# A helical minibinder against a PilZ domain-containing protein from Rhodoblastus acidophilus

Target sequence: MRYERRASIRHKIFDHVEAVIFYGELQIRATIADISNDGLRLVIDESETQPLPPSLEVGTHIEVAVRADDRAMECEVRRIGEGELGLRYFDGVSNARRKALIARIVPSPPADQPISSS

Starting binder, 65 residues: QDKWRELFRDLLDGAAERALENGISPSEVEAFKAAFDKADSADEYAREYRRLRRRIRRVLAAKRR

Computed backbone of the complex, before any changes:
């Protein structure tokens, strides 16, 4: 039984990983700042898109599609900052999907090479 | 500018792979790609991507009967 609960590890994403927020008929570009098994932190792309709608508040349900992933994920807005959104996955997003996304976007060290920090 | 198209193209390609894995024919997948190729705005890119997602969802629902 998988009821063991502890704080999820946050993986900071240093590579540019793009995502699209779907809110109603709007598409909002963002990049992923970090990812955990519980959710995502997104930085909103400030480009030519309009400011965030005032109706986008804590508790709002949105969909997020990550570039090069094949499915959108339902998320709840948990925190709104200057140009950032903290998101929690909706319960319907399975643990397997959450882990697969982490594996897809968090780099792994090459098998035959040591990790290098410089 | 072309960043929306590139972003939605990658999303569409991922969904297209899933469609083939679930038995949607290559010719039907090519039709979705062709419709996407005619699209010329973020709204149209999103519409085509969402149409393919709905098609896949329908196929998966039919398999559960």
């Amino acid at each position: 039984m998988r009821y063991e609960r502890r704080a999820s590890i946050r993986h900071k994403i240093f590579d540019h990983v793009e995502a699209v927020i779907f809110y109603g008929e709007l598409q909002i570009r963002a990049t992923i700042a970090d990812i955990s098994n519980d959710g995502l932190r997104l930085v909103i792309d400030e480009s030519e898109t309009q400011p965030l709608p005032p109706s986008l508040e804590v508790g709002t349900h949105i969909e997020v599609a990550v570039r090069a992933d094949d499915r959108a994920m339902e998320c709840e807005v948990r925190r709104i900052g200057e140009g950032e959104l903290g998101l929690r996955y909706f319960d319907g997003v399975s643990n397997a999907r959450r882990k697969a996304l982490i594996a897809r976007i968090v780099p792994s060290p090459p098998a035959d090479q040591p990790i290098s920090s410089s | 500018q072309d960043k929306w198209r590139e972003l939605f193209r990658d999303l569409l390609d991922g969904a297209a792979e899933r469609a083939l894995e679930n038995g949607i024919s290559p010719s039907e997948v090519e039709a979705f790609k062709a419709a996407f190729d005619k699209a010329d705005s973020a709204d149209e890119y999103a519409r085509e991507y969402r149409r393919l997602r709905r098609r896949i969802r329908r196929v998966l629902a039919a398999k559960r009967r």

The site lay on the target's strands, where V20, F22 and A65 offered a nonpolar surface among polar residues such as E18, Q27, R29 and E63. A charged target loop carrying R67, D70 and R71 bordered it.

From helix 1 of the starting binder, W4, L7, F8 and L11 lay against this surface, while D10 and R18 formed salt bridges with target R67 and D70, respectively. From helix 3, Y49 and R50 rested on target F22, A46 met target Q27, and R53 paired with target E63.

Every structure and outcome here was computed, and no affinity measurement supports them. Each round made substitutions in the baseline, the best binder up to that point, and was compared with it.

## Helix 1 and the target's strands

In round 1, the F8Y/G14V/D43E form was predicted to perform far worse against the target than the baseline. It could not be placed reliably on the site. Binder F8 had lain against target V20, F22 and Q27, whereas G14 and D43 only grazed the target. Burying a hydroxyl or crowding position 14 may have been costly, but the substitutions were not separated.

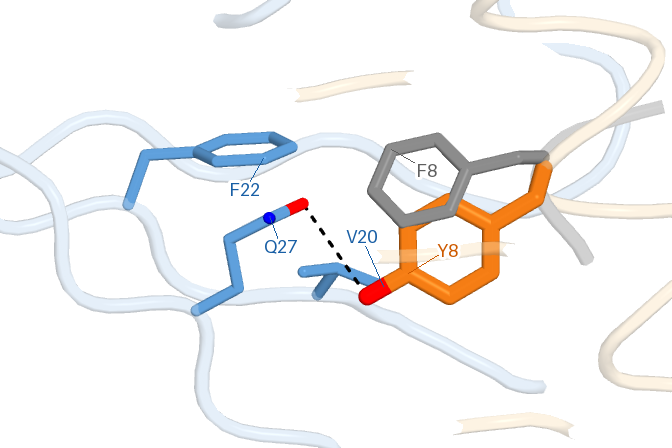
F8Y with target V20, F22 and Q27; close-ups show the old side chain in gray, the new one in orange and target residues in blue. Each close-up shows one of several predicted models, with close polar atoms joined by dashes; the text follows the consensus of the predictions, so the two can differ.

Round 2, E6H/L11Y/A15N, was assessed as probably a much poorer binder, with no dependable docking geometry. Binder E6 and A15 had been marginal to the interface, but L11 sat on target A65. A tyrosine might have been too large there, although any of the changes could have contributed.

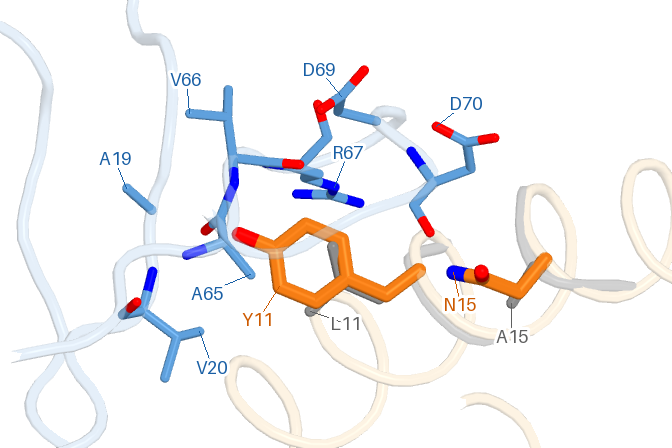
L11Y and A15N, overlaid on the earlier pose, with target V20, A65, R67 and D70.

In round 3, our model suggested that L7H severely hindered recognition of the target. The binder's leucine had nestled among target E18, V20, R29 and R67, and the histidine variant found no convincing placement. Although several of those neighbors are charged, the position seemed to need a nonpolar side chain against the valine and their aliphatic stems.

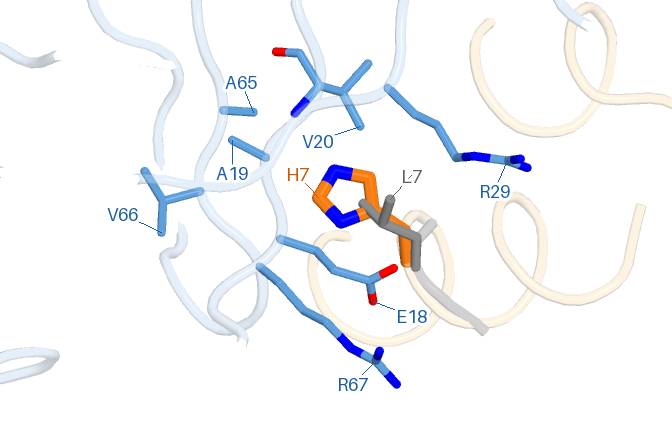
L7H, overlaid on the earlier pose, with target E18, V20, R29 and R67.

## The target's charged loop and the rim of the site

In round 4, the R18Y form was predicted to outperform the baseline. Binder R18 had formed a salt bridge with target D70; the tyrosine instead lay against target R71 and hydrogen-bonded to it. A neutral aromatic ring can rest on an arginine without repelling it, which plausibly suited this loop of mixed charge. R18Y was carried forward.

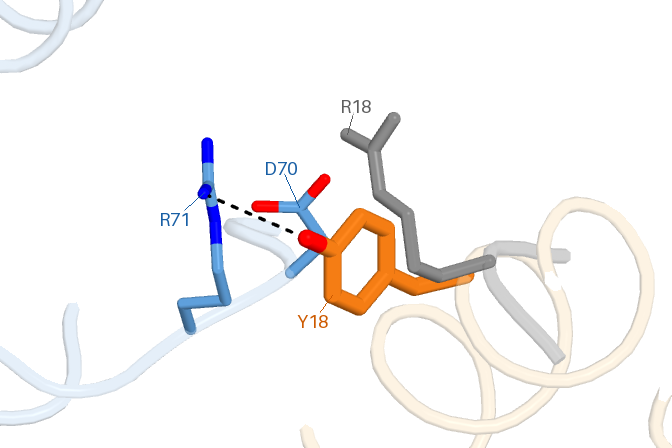
R18Y with target D70 and R71.

Round 5, D10Y/Y18S/D43N, came out as probably a far weaker binder, and its position on the target was uncertain. It removed the charge that paired binder D10 with target R67, along with the ring that lay on target R71. It also altered binder D43, which in this baseline hydrogen-bonded to target Q27. The cost of each was unresolved.

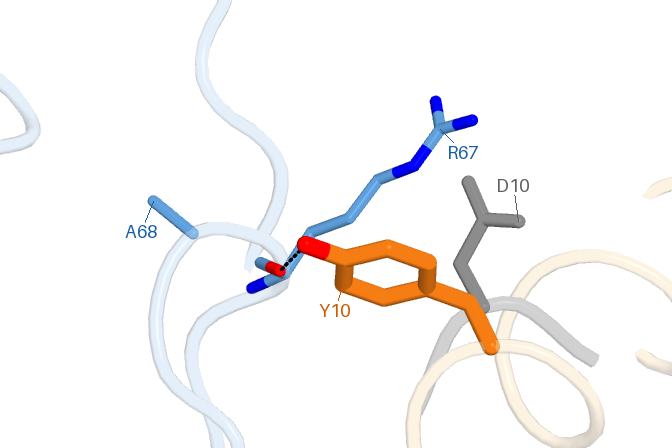
D10Y with target R67 and A68.

For round 6, the model indicated that L11F/D43S/R53W greatly impaired recognition. No credible complex emerged. Binder L11 had fitted against target V20, A65 and R67, D43 had bonded to target Q27, and R53 had paired with target E63. The variant therefore combined added bulk with the replacement of charged partners.

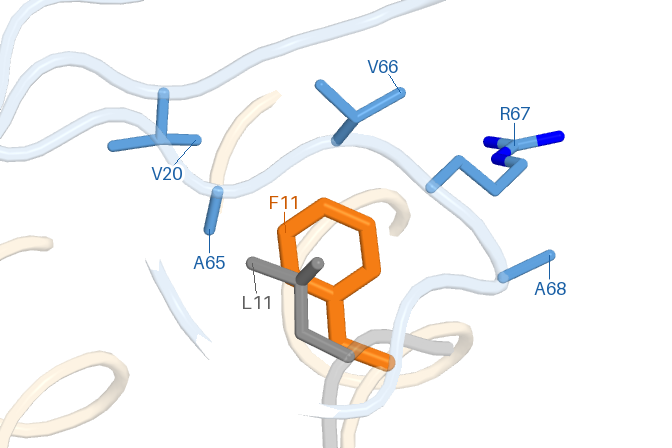
L11F with target V20, A65 and R67.

In round 7, the E17R/D40S/A42N form was expected to do better against the target than the baseline. Binder positions 17 and 40 made no lasting contact before or after, and position 42 still only brushed target Q27. Elsewhere, binder L7 gained contact with target E18, while binder E21 came near the like-charged target D70. These contacts did not clearly explain the gain. All three substitutions were kept.

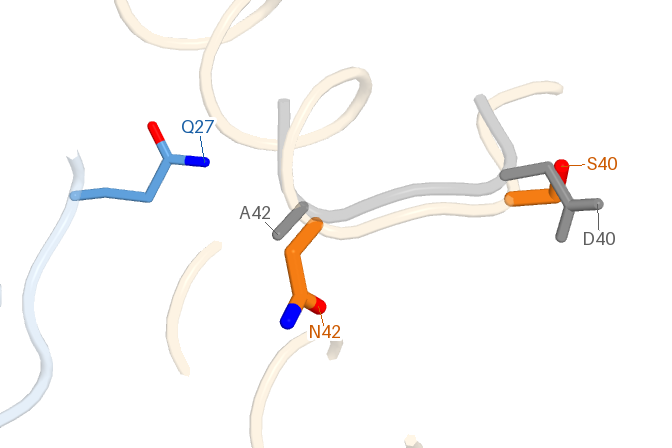
A42N and D40S with target Q27.

Round 8, R57L, was judged probably a weaker binder. The arginine on the binder's helix 3 had only just reached target E63, and leucine made no stable contact. Even a loose attraction to that glutamate may have been useful.

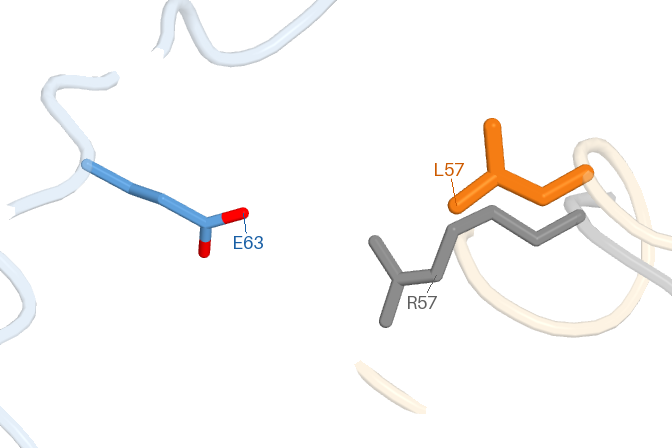
R57L with target E63.

## The surface around target V20 and F22

In round 9, our model suggested that Q1R/W4D/Y49M sharply reduced recognition, leaving no trustworthy arrangement of the two proteins. Binder Q1 had been clear of the target, but W4 had covered target V20, Q27, I28 and R29, and Y49 had rested on target F22 and A65. Losing both aromatic surfaces was a likely cause, though neither was tested alone.

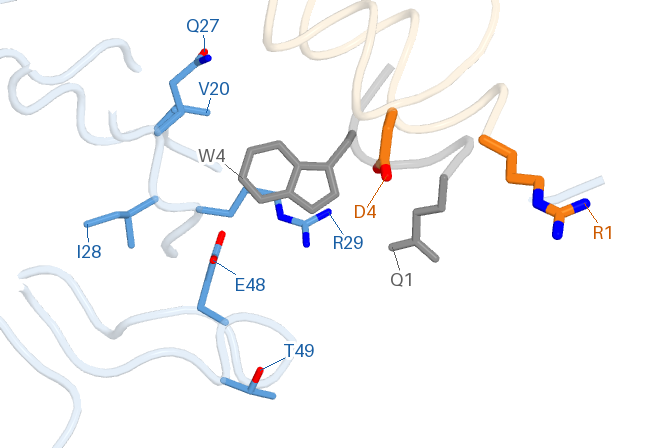
W4D and Q1R with target V20, Q27, I28 and R29.

In round 10, the F8M/D10F/R50K form was predicted to fall far below the baseline, and it lacked a well-defined pose. It gave up the binder's F8 ring on target V20 and F22, and the D10 salt bridge to target R67. Binder R50 had lain on target F22, paired with target E25 and hydrogen-bonded to the backbone of target G24 and L26. Lysine retains the charge but lacks the broad guanidinium group suited to such a network. Its share of the loss was unknown.

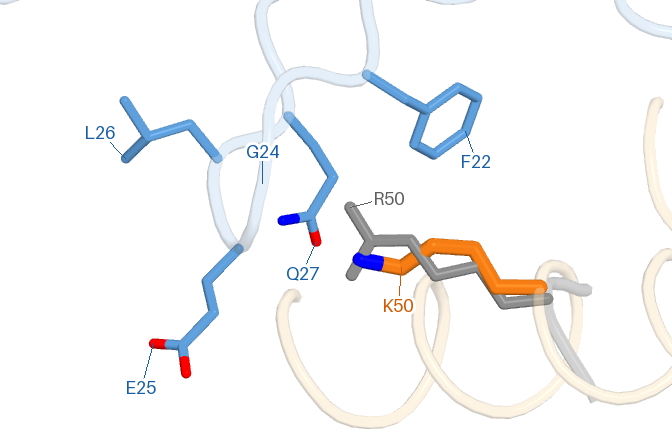
R50K with target F22, G24, E25 and L26.

Round 11, L7F, was rated as probably a much worse binder. The phenylalanine kept contact with target E18, V20 and R67, but exchanged target R29 for A19. Meanwhile, binder F8 lost target Q27 and binder L11 lost target V20, as though the ring had shifted the helix. Together with L7H, this suggested that leucine's size and shape mattered as well as its nonpolar character.

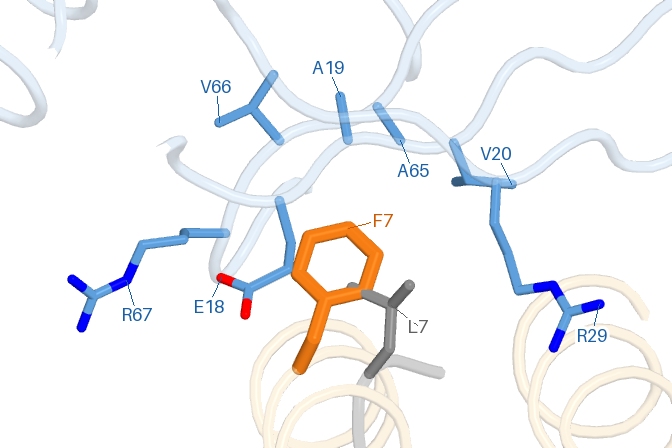
L7F with target E18, A19, V20, R29 and R67.

## The target's D70–A72 stretch and the binder's termini

For round 12, the model indicated that R17E/Y18R/S40D, which restored the starting residues at those positions, strongly hindered recognition. Binder Y18 had lain on target D70 and R71 and hydrogen-bonded to the latter. Arginine recovered the salt bridge to D70 but put a positive charge near R71. Binder positions 17 and 40 stayed out of contact, and a new salt bridge from binder R50 to target E63 did not compensate. The result agreed with round 4, although it did not isolate position 18.

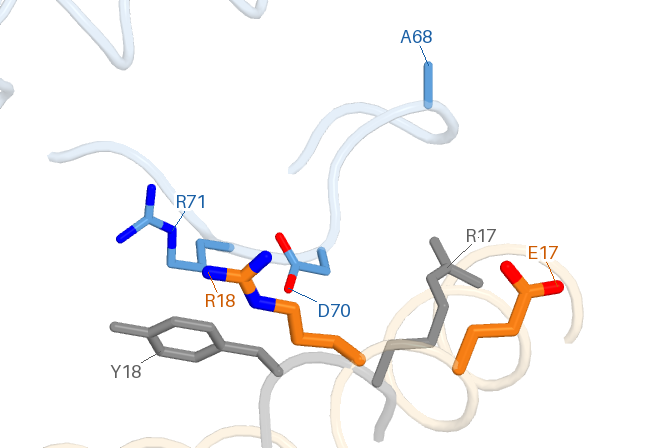
Y18R and R17E with target A68, D70 and R71.

In round 13, the Q1S/K3R/R53M form was predicted to perform better than the baseline. Binder K3 had only skimmed target R29; arginine lay against it, despite their like charges, and formed a salt bridge with target E18. Binder M53 gave up the salt bridge to target E63, kept contact with target A72 and added target R71, a setting that may suit a flexible, uncharged chain.

Binder Y49 also gained a hydrogen bond to the backbone of target A72, and in this design binder R57 paired with target E63. Binder position 1 remained off the target. No single substitution could be credited, and the set became part of the baseline.

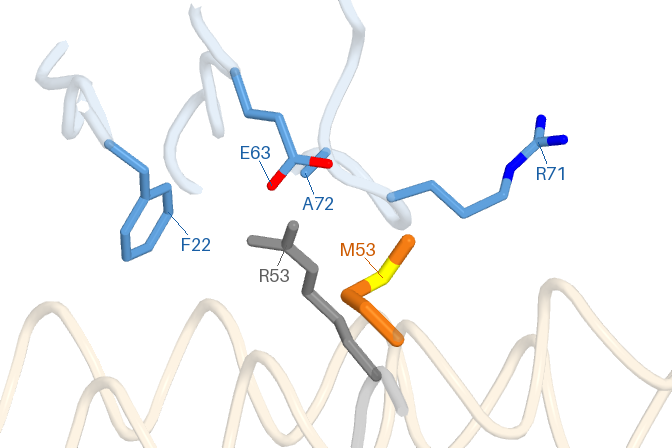
R53M with target F22, E63, R71 and A72.

Round 14, R65Q, was classed as probably neutral for binding. Neither side chain at the binder's C-terminus engaged the target, consistent with the lack of effect. The baseline kept R65.

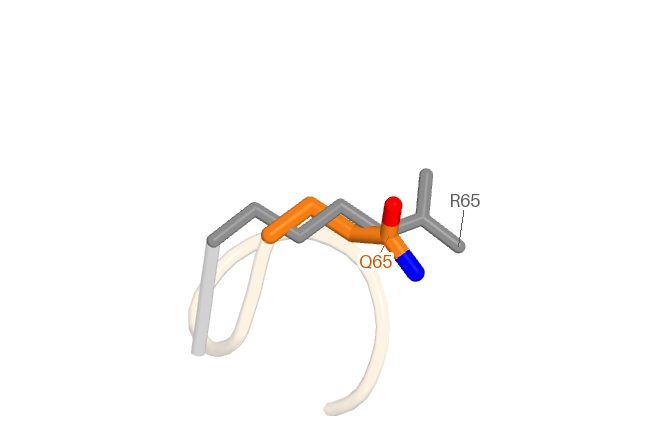
R65Q, with no target residue near enough to be drawn.

## Helix 2 and the contact faces of helices 1 and 3

In round 15, our model suggested that F36L seriously weakened recognition. Binder F36, on helix 2, had no persistent target contact, yet the variant could not be docked with confidence. Interface contacts offered no explanation. The ring may have supported the fold that positions helices 1 and 3.

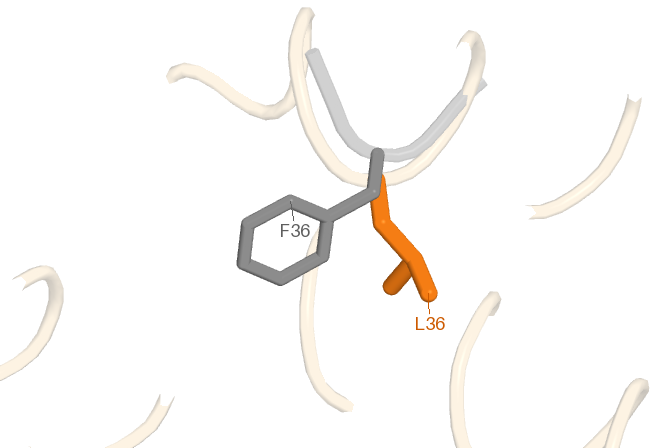
F36L, overlaid on the earlier pose, with no target residue near enough to be drawn.

In round 16, the L11Y/G14D/M53I form was expected to perform far worse than the baseline, and no reliable complex was obtained. It enlarged binder L11 over target V20 and A65, put an acid where binder G14 had grazed target D69 and D70, and introduced a branched chain where binder M53 had met target R71 and A72. Crowding and repulsion were both plausible.

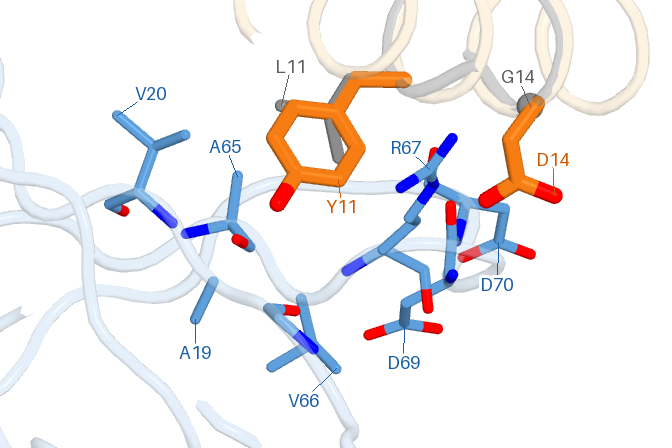
L11Y and G14D, overlaid on the earlier pose, with target V20, A65, D69 and D70.

Round 17, L11F, was scored as probably a far poorer binder. The ring kept target V20 and A65 and reached V66 and R67, while binder A15 gained a backbone-to-backbone hydrogen bond with target D70. However, binder R3 no longer lay on target R29, and binder F8 lost target V20. The added bulk apparently disturbed neighboring contacts. This substitution sufficed for a large loss on its own, in keeping with the aromatics at position 11 in rounds 2, 6 and 16.

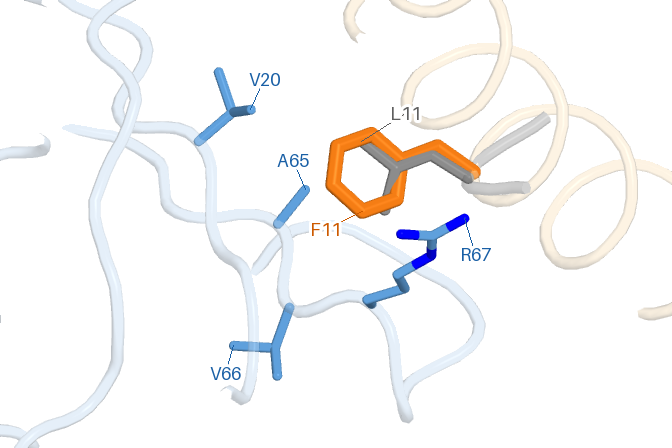
L11F with target V20, A65, V66 and R67.

For round 18, the model indicated that W4E/D10K/Y49W greatly hindered recognition, with no secure placement on the site. Binder W4 had spanned target V20 and Q27–R29 and hydrogen-bonded to target E48, which a glutamate might repel. Lysine at binder position 10 reversed the charge facing target R67. Tryptophan at 49 removed the hydroxyl that presumably bonded to the backbone of target A72. These effects could not be separated.

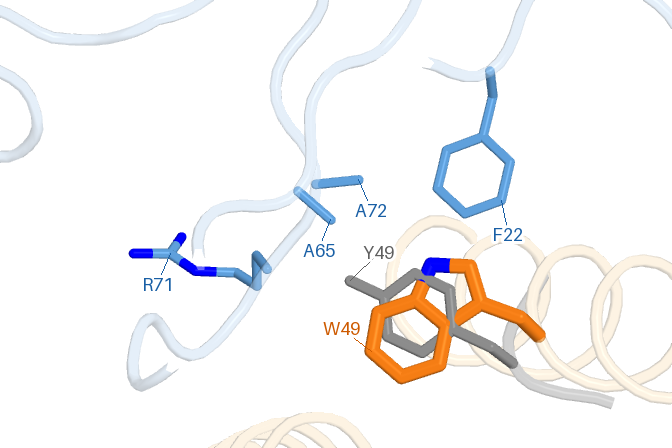
Y49W, overlaid on the earlier pose, with target F22, A65, R71 and A72.

## The interface as a whole

The best design was that of round 13, carrying Q1S/K3R/E17R/R18Y/D40S/A42N/R53M. It was predicted to bind far better than the starting binder, through a confidently modelled interface.

Final sequence: SDRWRELFRDLLDGAARYALENGISPSEVEAFKAAFDKASSNDEYAREYRRLMRRIRRVLAAKRR

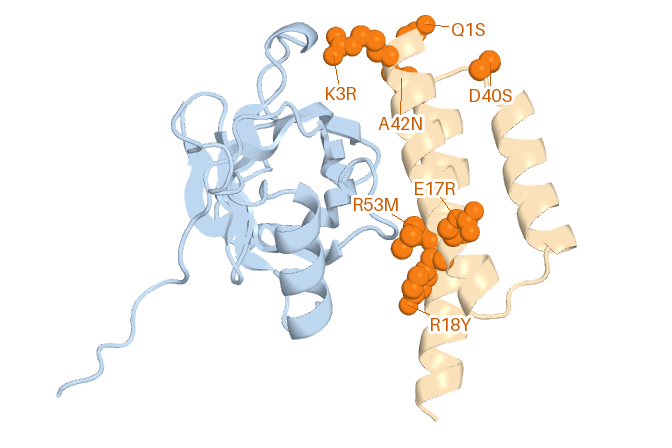
The final complex, with the target in pale blue, the binder in pale orange and side chains that differ from the start as orange spheres.

The predictions favored a close-fitting nonpolar center, with binder W4, L7, F8 and L11 around target V20, and binder F8, Y49 and R50 on target F22. The evidence was most direct for leucine at 7 and 11, where the rings tried singly were heavily penalized. W4, F8, Y49, R50 and the D10 acid facing target R67 also appeared worth keeping, but were only changed in combinations.

At the rim, the predictions favored tyrosine at binder position 18 against target R71, and arginine at 57 near target E63. Binder R3 toward target E18 and M53 against target R71 and A72 were favored as part of a set. The modelled results argued against extra bulk at 7 and 11, against arginine in place of Y18, and against trimming binder F36 simply because it lay outside the interface.